# Shaping an antibody interface against ribonuclease VapC

A glutamate sits on a helix of the bacterial ribonuclease VapC, placing a negative charge beside a hydrophobic phenylalanine and valine. An antibody Fv is modelled against this surface. Every structure and outcome here comes from prediction, with no binding measured.

Target: MEHALILETTFLIDLEREFVKGENGPAQRFLESHATCRLFITPTIAGELAAGTSLAERGRWERFLSPLRVLPITDDVSWEYGRASRYLRDNGAMIGGNDLWIAATAVAHGVPVVTRNTRHYRRVPGLDVRGYSMDG

Starting Fv: VH: EVQLVQSGAEVKKPGESLKISCKGSGYTSDDYFVGWVRQMPGKGLEWMGIIFPGDSDIRYSPSFQGQVTISADKSITTAYLQWSSLKASDTAMYYCARVELLDSQTYWGQGTLVTVSS VL: DIVMTQTPLSSPVTLGQPASISCRSSQSLEDVLGLIYLSWLQQRPGQPPRLLIYDAYYRASGVPDRFSGSGAGTDFTLKISRVEAEDVGVYYCMQLIQMQITFGGGTKVEIK

Folding the sequences together gives this model.
Amino acid sequence: MEHALILETTFLIDLEREFVKGENGPAQRFLESHATCRLFITPTIAGELAAGTSLAERGRWERFLSPLRVLPITDDVSWEYGRASRYLRDNGAMIGGNDLWIAATAVAHGVPVVTRNTRHYRRVPGLDVRGYSMDG
Amino acid sequence: EVQLVQSGAEVKKPGESLKISCKGSGYTSDDYFVGWVRQMPGKGLEWMGIIFPGDSDIRYSPSFQGQVTISADKSITTAYLQWSSLKASDTAMYYCARVELLDSQTYWGQGTLVTVSS
Amino acid sequence: DIVMTQTPLSSPVTLGQPASISCRSSQSLEDVLGLIYLSWLQQRPGQPPRLLIYDAYYRASGVPDRFSGSGAGTDFTLKISRVEAEDVGVYYCMQLIQMQITFGGGTKVEIK
């Protein structure tokens, strides 16, 4: 069974910057060490990309997303969102709404999230969070 | 839509300095590159160098290393190409190009004709 | 520098007939996500370059569907299914990796 990864927005940006610069950076090294994984995004990540100026045109956004698979927001995702929201509120550990939707999608589908923003995502119970910022 | 507007045509003498500009509009992201491209009369396109304005990282083509200076002012979305001492062989059309990170689209300025003659 | 080798140098074509332009890079232009940093440009006489194809396959806004791009790795092709008078000009392949913007030598398309 193949491993799967959700590539969060910050990872995608870092990865492409490294590639265009010709750098063997942490994002590229991470992806190389996970070469057999299936790569996903979520509807929230797709929306964050559309909110940026680089992909603000519908046609450009659709073409960028075409090689990526999108994990759907199901009833299970909505349930996990609610559960995580209550936990974080009750523990004074709130994270941004978009990050929480991404986390809930990841938990519901059982897929790790690859992100630069590991501190905030790791507040979510049951979420497998993968960082890639290694100095060496 | 992203637009690039370059400074106007220049007529110069050998030994003079020159700085030409490329001003962008229609975007707010720092995730792009700006390249400078020379086209000598009747010839093809030659890259001169590329800058990432987000961190001012610059790479020059070996043919142009030490011959020009590329810079950017991110606050006004403008990139620059500069000579300290022009030569007659610098007579050419100069283009700027913006390259978008993530979707690899490119946008081109209208060109700046530089004529260097005595 | 990454070298882009473009053929042919000149492509005289009868109006309404196809044209095909090849480009070879000295190394792969494809990242691990399958994005291909290969573009095709058109330069009509007296005009700046214009983006035709990006990501090896995708037409830029306003580009007619008679233009198509293909290829992978190091070998890429631009096709014009039926050449029209407005297609006269010079076509360049262009790559954009490793902080470089390098071009093929150009292909002049003209009506014979």
């Amino acid at each position: 069974m193949e491993h799967a990864l959700i590539l969060e927005t910050t990872f995608l940006i870092d990865l492409e910057r490294e590639f265009v610069k010709g750098e063997n950076g942490p994002a590229q090294r991470f992806l190389e060490s996970h070469a057999t994984c299936r790569l996903f995004i979520t509807p929230t990540i797709a929306g964050e990309l559309a909110a940026g100026t680089s992909l603000a045109e519908r046609g450009r956004w659709e073409r960028f997303l075409s090689p990526l698979r999108v994990l759907p927001i199901t009833d299970d995702v909505s349930w996990e969102y609610g559960r995580a929201s209550r936990y974080l509120r009750d523990n004074g550990a709130m994270i941004g709404g978009n990050d929480l939707w991404i986390a809930a999608t990841a938990v519901a589908h059982g897929v790790p999230v690859v992100t630069r923003n590991t501190r905030h995502y790791r507040r979510v119970p049951g979420l497998d969070v993968r960082g890639y910022s290694m100095d060496g | 839509e992203v637009q690039l507007v370059q400074s106007g045509a220049e007529v110069k003498k050998p030994g003079e300095s020159l700085k030409i500009s490329c001003k962008g509009s229609g975007y707010t992201s720092d995730d792009y590159f700006v390249g400078w491209v020379r086209q000598m009369p009747g010839k093809g396109l030659e890259w001169m160098g590329i800058i990432f304005p987000g961190d001012s990282d610059i790479r020059y083509s070996p043919s142009f290393q030490g011959q020009v200076t590329i810079s950017a002012d991110k606050s006004i979305t403008t990139a620059y190409l500069q000579w300290s001492s022009l030569k007659a062989s610098d007579t050419a059309m100069y283009y700027c190009a913006r390259v978008e990170l993530l979707d690899s689209q490119t946008y081109w300025g209208q060109g700046t004709l530089v004529t260097v003659s005595s | 520098d990454i070298v882009m080798t473009q053929t042919p140098l000149s492509s005289p074509v009868t109006l309404g007939q196809p044209a095909s332009i090849s480009c070879r890079s000295s190394q792969s232009l494809e990242d691990v996500l399958g994005l291909i940093y290969l573009s095709w440009l058109q330069q009509r006489p007296g005009q700046p370059p214009r983006l035709l194809i990006y990501d090896a396959y995708y037409r830029a806004s306003g580009v007619p569907d008679r233009f198509s791009g293909s290829g992978a790795g190091t070998d890429f092709t631009l096709k014009i299914s039926r050449v029209e008078a407005e297609d006269v000009g010079v076509y360049y392949c262009m790559q954009l990796i490793q902080m470089q913007i390098t071009f093929g030598g150009g292909t002049k398309v003209e009506i014979k």

Binder residues are marked heavy or light and numbered sequentially along each chain, rather than by an antibody scheme. The starting Fv is the initial lead.

## Light R59N

Light Arg59, in CDR-L2, makes no lasting contact with the target. What happens when it becomes asparagine?

The edit is predicted to be harmless but brings no gain, so the current lead stays. Asparagine also lacks a steady partner, which probably explains the indifference.

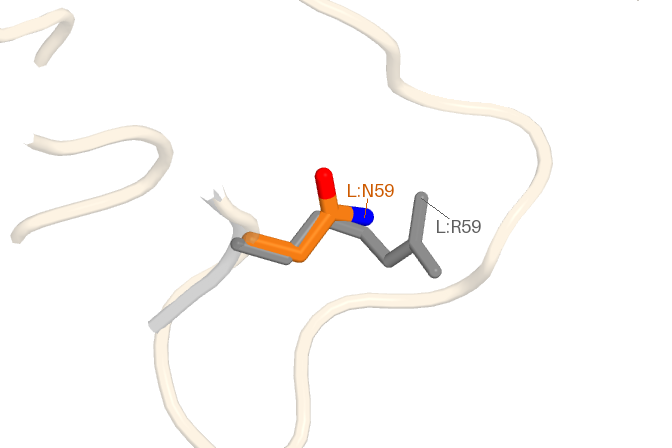
Light R59N, with the old binder overlaid on the new pose, shows the old side chain in gray and the new in orange; target residues, blue in close-ups, are too distant to appear. In every panel, a dashed line is a polar contact in that particular model; the text counts only contacts that most of the models share.

## Light L33E and L35N

In CDR-L1, light Leu33 rests against target Leu15, and light Leu35 against target Glu16. How do glutamate and asparagine fare in their places?

Predicted affinity falls sharply, and the pair is dropped. No reliable pose emerges. Lost hydrophobic surface and added negative charge near target Glu16 are plausible causes, but the edits cannot be judged separately.

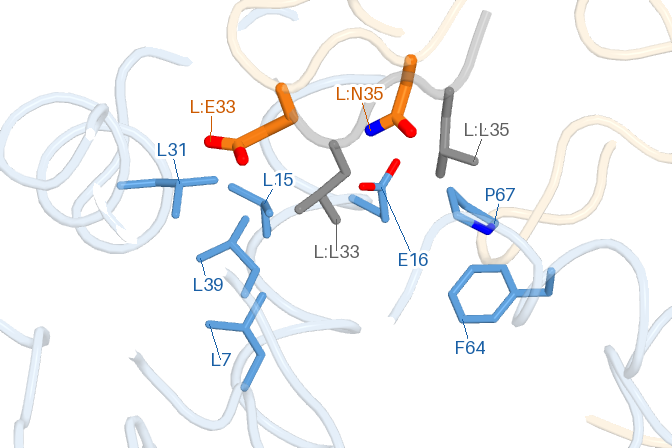
Light L33E and L35N, overlaid on the earlier pose, with target residues including Leu15, Glu16 and Phe64.

## Light D31S

Light Asp31, in CDR-L1, touches target Phe19 and lies near target Glu16. What does serine do here?

Predicted affinity rises greatly, and this variant becomes the current lead. Serine keeps the Phe19 contact and hydrogen-bonds to Glu16, while light Leu33 gains contacts with target Glu16 and Phe64. Trading repulsion between carboxylates for a hydrogen bond is the likely benefit.

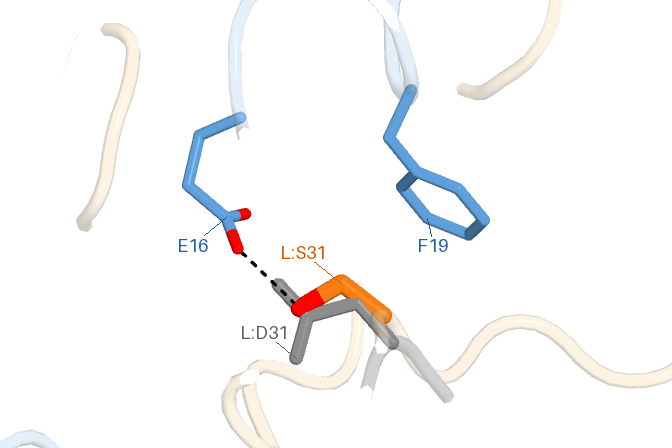
Light D31S beside target Glu16 and Phe19, with the old binder overlaid on the new pose.

## Light Y37R

Light Tyr37, in CDR-L1, hydrogen-bonds to target Glu16 and lies against Phe19 and Val20. How does arginine compare?

It underperforms in silico, so tyrosine stays. Arginine forms a salt bridge with Glu16 and keeps both hydrophobic contacts, but the binder loses bonds to target Ser54 and Arg63. Accommodating this flexible cation may cost more than its salt bridge returns.

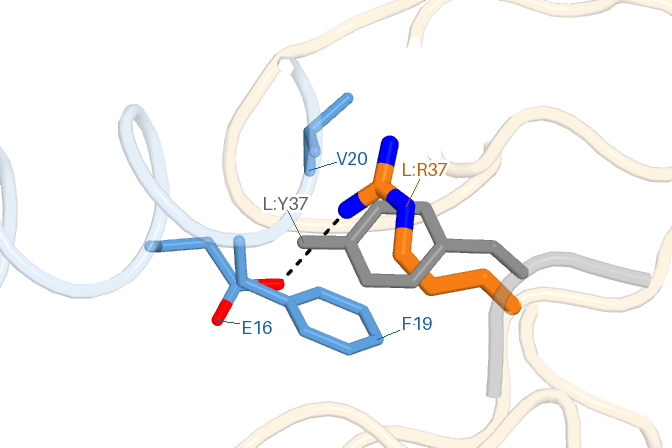
Light Y37R with target Glu16, Phe19 and Val20.

## Light Y37D

What if the same tyrosine, spanning target Glu16, Phe19 and Val20, becomes aspartate?

The edit is expected to reduce affinity greatly and is discarded. Aspartate holds no steady contact. It is probably too short to replace the ring, and its charge suits Glu16 poorly.

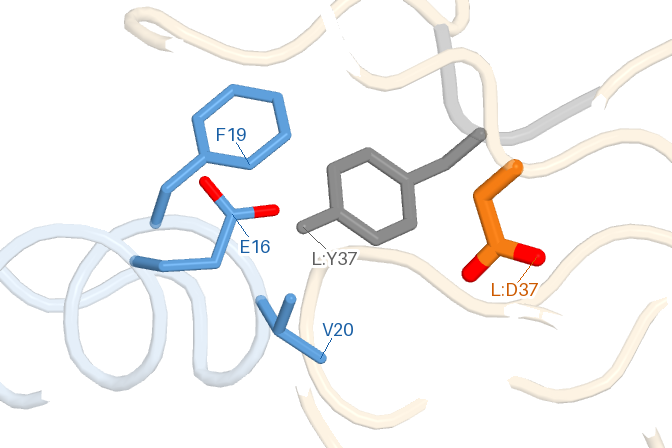
Light Y37D with target Glu16, Phe19 and Val20.

## Light I97L

Light Ile97, in CDR-L3, leans on target Phe19. What follows from substituting its isomer, leucine?

Predicted affinity decreases, and isoleucine remains. Leucine reaches both Phe19 and Val20, but light Tyr37 loses touch with Phe19. Different branching may disturb the shared fit around that ring.

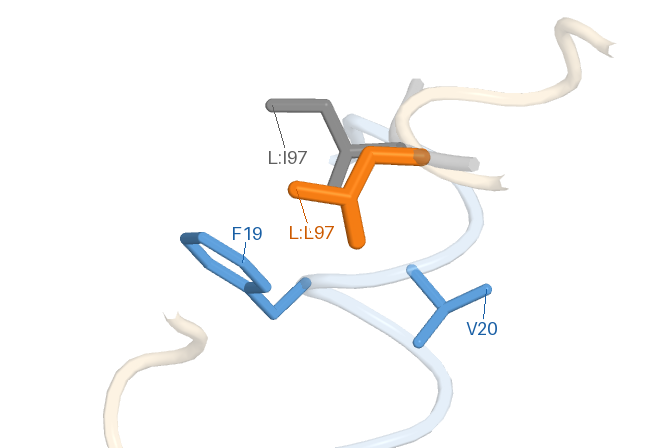
Light I97L with target Phe19 and Val20.

## Light S31K

Light Ser31 hydrogen-bonds to target Glu16 and touches Phe19. How does lysine fare there?

It is predicted to be very harmful and is not kept. The complex cannot be placed with confidence, so contacts offer no explanation. Lysine may simply be too long, despite a charge complementary to Glu16.

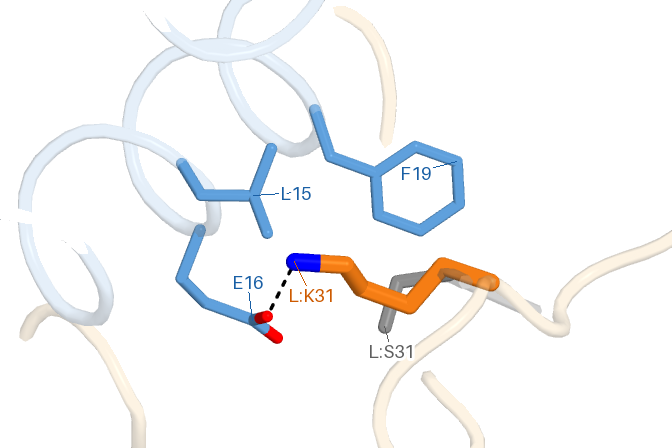
Light S31K with target Leu15, Glu16 and Phe19.

## Light S31N

What if asparagine takes serine's place against target Glu16 and Phe19?

This variant underperforms in silico by a wide margin, and serine stays. Asparagine preserves both interactions, yet light Leu33 loses its contacts with target Glu16 and Phe64. The larger amide may displace the neighbouring stretch of loop.

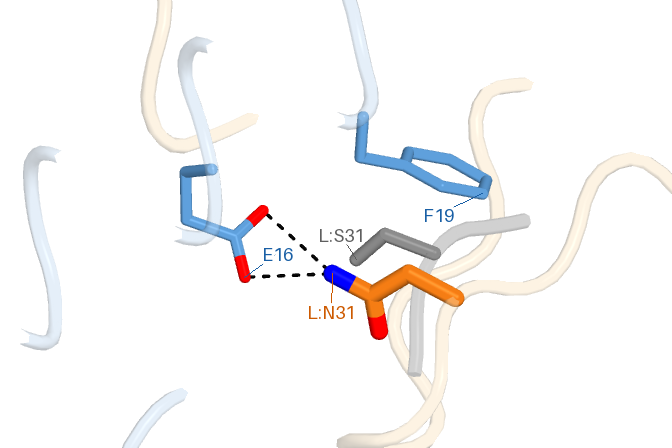
Light S31N with target Glu16 and Phe19.

## Light S31T

Threonine adds a methyl group to the serine that meets target Glu16 and Phe19. What is its effect?

Predicted affinity falls, leaving the current lead unchanged. Threonine retains the hydrogen bond and touches both residues, but light Val32, Leu33 and Tyr37 lose contacts with target Leu15, Glu16 and Phe19, respectively. Together, the variants suggest that this position needs a very small, neutral hydrogen-bond donor.

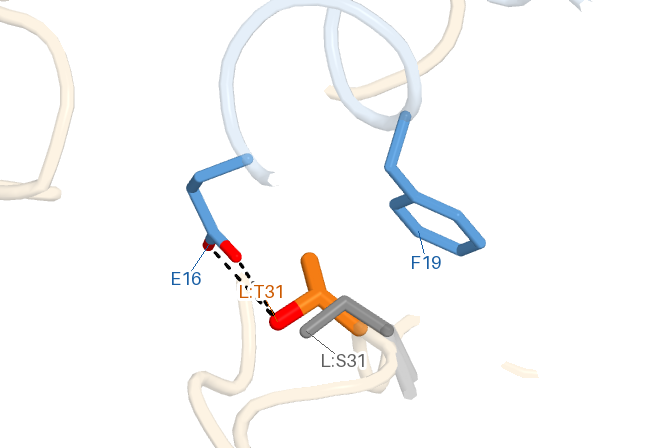
Light S31T with target Glu16 and Phe19.

## Heavy L101E and light M99Y

Heavy Leu101, in CDR-H3, covers target Glu16, Arg17 and Val20 and makes a backbone hydrogen bond to Ser54. Light Met99, in CDR-L3, touches target Lys21 and bonds backbone to backbone with Val20. What do glutamate and tyrosine bring?

Predicted affinity decreases steeply, and neither is retained. Tyrosine preserves methionine's contacts, whereas glutamate exchanges all of leucine's for a salt bridge with Arg17. That lost packing is a likely cause, though neither edit is tested alone.

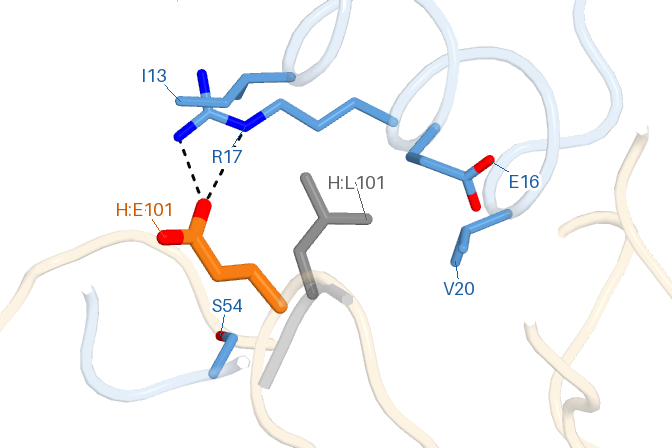
Heavy L101E with target Ile13, Glu16, Arg17, Val20 and Ser54.

## Heavy D103S and light V32F

Heavy Asp103, in CDR-H3, contacts target Ser54, and light Val32, in CDR-L1, contacts target Leu15. How do serine and phenylalanine compare?

The pair is expected to enhance affinity, and both edits enter the current lead. Serine still meets Ser54, while phenylalanine lies against target Leu31 and Leu39. The ring may cover this hydrophobic patch better, but removing the heavy-chain charge could also contribute.

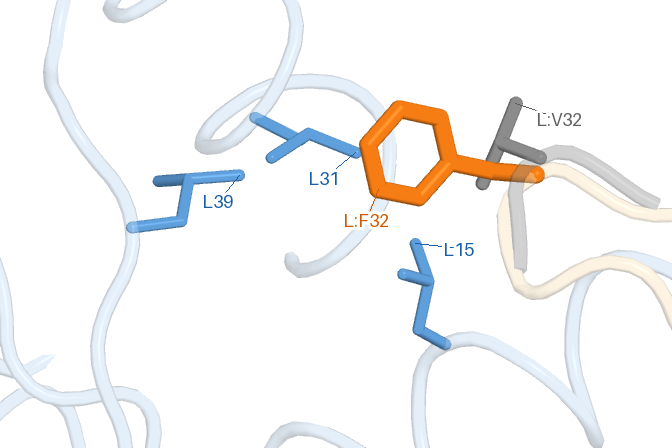
Light V32F with target Leu15, Leu31 and Leu39.

## Light L29K

Light Leu29, in CDR-L1, only grazes target Phe19. What happens with lysine?

The edit is predicted to be harmful and is set aside. Lysine settles against Phe19, but among other shifts, heavy Asp31 loses its salt bridge with target Arg17. Leucine may support the loop's shape; the local contacts alone do not explain the result.

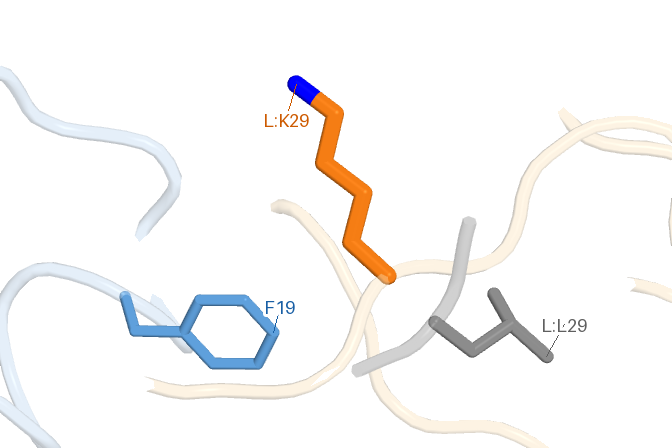
Light L29K with target Phe19.

## Light Y37F and Y58K

Light Tyr37 bonds to target Glu16 while touching Phe19 and Val20. Light Tyr58, in CDR-L2, lies along target Glu57, Gly59 and Arg60. What if they become phenylalanine and lysine?

Predicted affinity falls substantially, so both tyrosines stay. Phenylalanine keeps the hydrophobic contacts but lacks the hydroxyl for Glu16. Lysine forms a salt bridge with Glu57 and still touches Gly59, but leaves Arg60, as does light Tyr54. Either edit, or both, could be responsible.

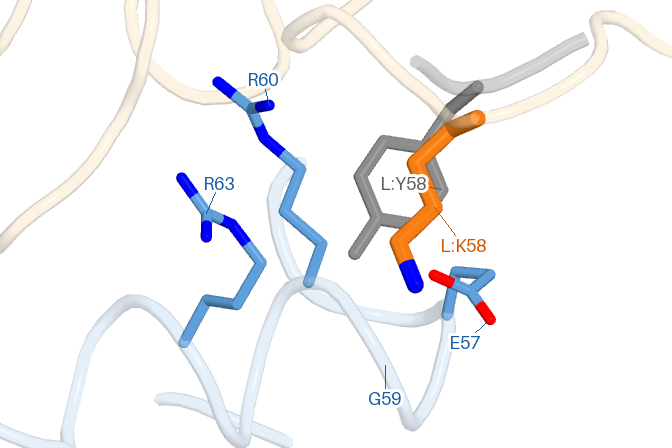
Light Y58K with target Glu57, Gly59, Arg60 and Arg63.

## Heavy S104Q

Heavy Ser104, in CDR-H3, has no consistent target partner. How does glutamine fare?

It outperforms the current lead in silico and is kept. The longer side chain just brushes target Arg60, too faint a contact to explain the gain clearly.

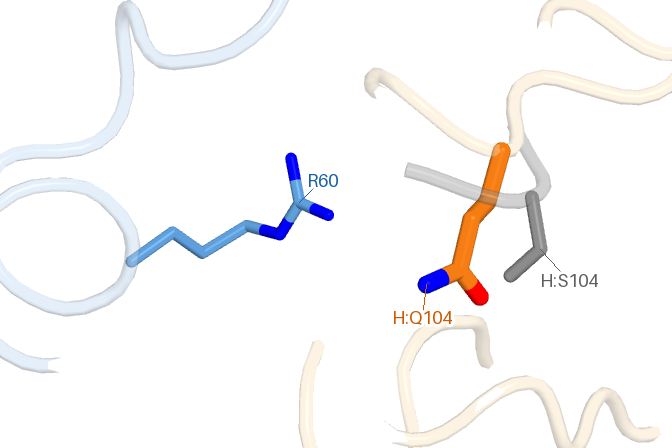
Heavy S104Q with target Arg60.

## What VapC wants from a binder

The best design overall combines light D31S and V32F with heavy D103S and S104Q. Its predicted affinity is far above that of the starting Fv, and its interface is modelled with confidence.

Final Fv: VH: EVQLVQSGAEVKKPGESLKISCKGSGYTSDDYFVGWVRQMPGKGLEWMGIIFPGDSDIRYSPSFQGQVTISADKSITTAYLQWSSLKASDTAMYYCARVELLSQQTYWGQGTLVTVSS VL: DIVMTQTPLSSPVTLGQPASISCRSSQSLESFLGLIYLSWLQQRPGQPPRLLIYDAYYRASGVPDRFSGSGAGTDFTLKISRVEAEDVGVYYCMQLIQMQITFGGGTKVEIK

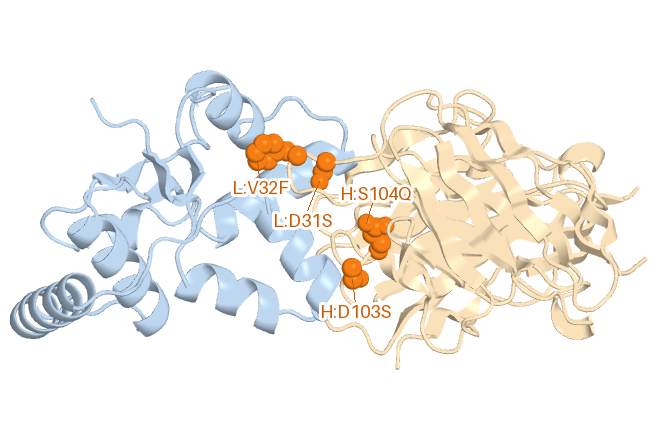
The whole final complex, with the target pale blue, the binder pale orange and side chains differing from the start as orange spheres.

The predictions favor neutral hydrogen-bond donors around target Glu16: a small serine at light 31 and a tyrosine at light 37, whose ring also covers Phe19 and Val20. They favor hydrophobic side chains nearby, with isoleucine at light 97 and, on evidence from paired edits only, phenylalanine at light 32 and leucines at light 33, light 35 and heavy 101.

The modelled interface also pairs aspartates with the target's basic residues: heavy Asp31 with Arg17, heavy Asp55 and Asp57 with Lys21, and light Asp55 with Arg60 and Arg63, although no variant alters these aspartates. The backbones of light Gln98 and Met99 hold target Val20.

The predictions disfavor charge of either sign beside target Glu16, extra bulk at light 31, and giving up close packing to gain a salt bridge.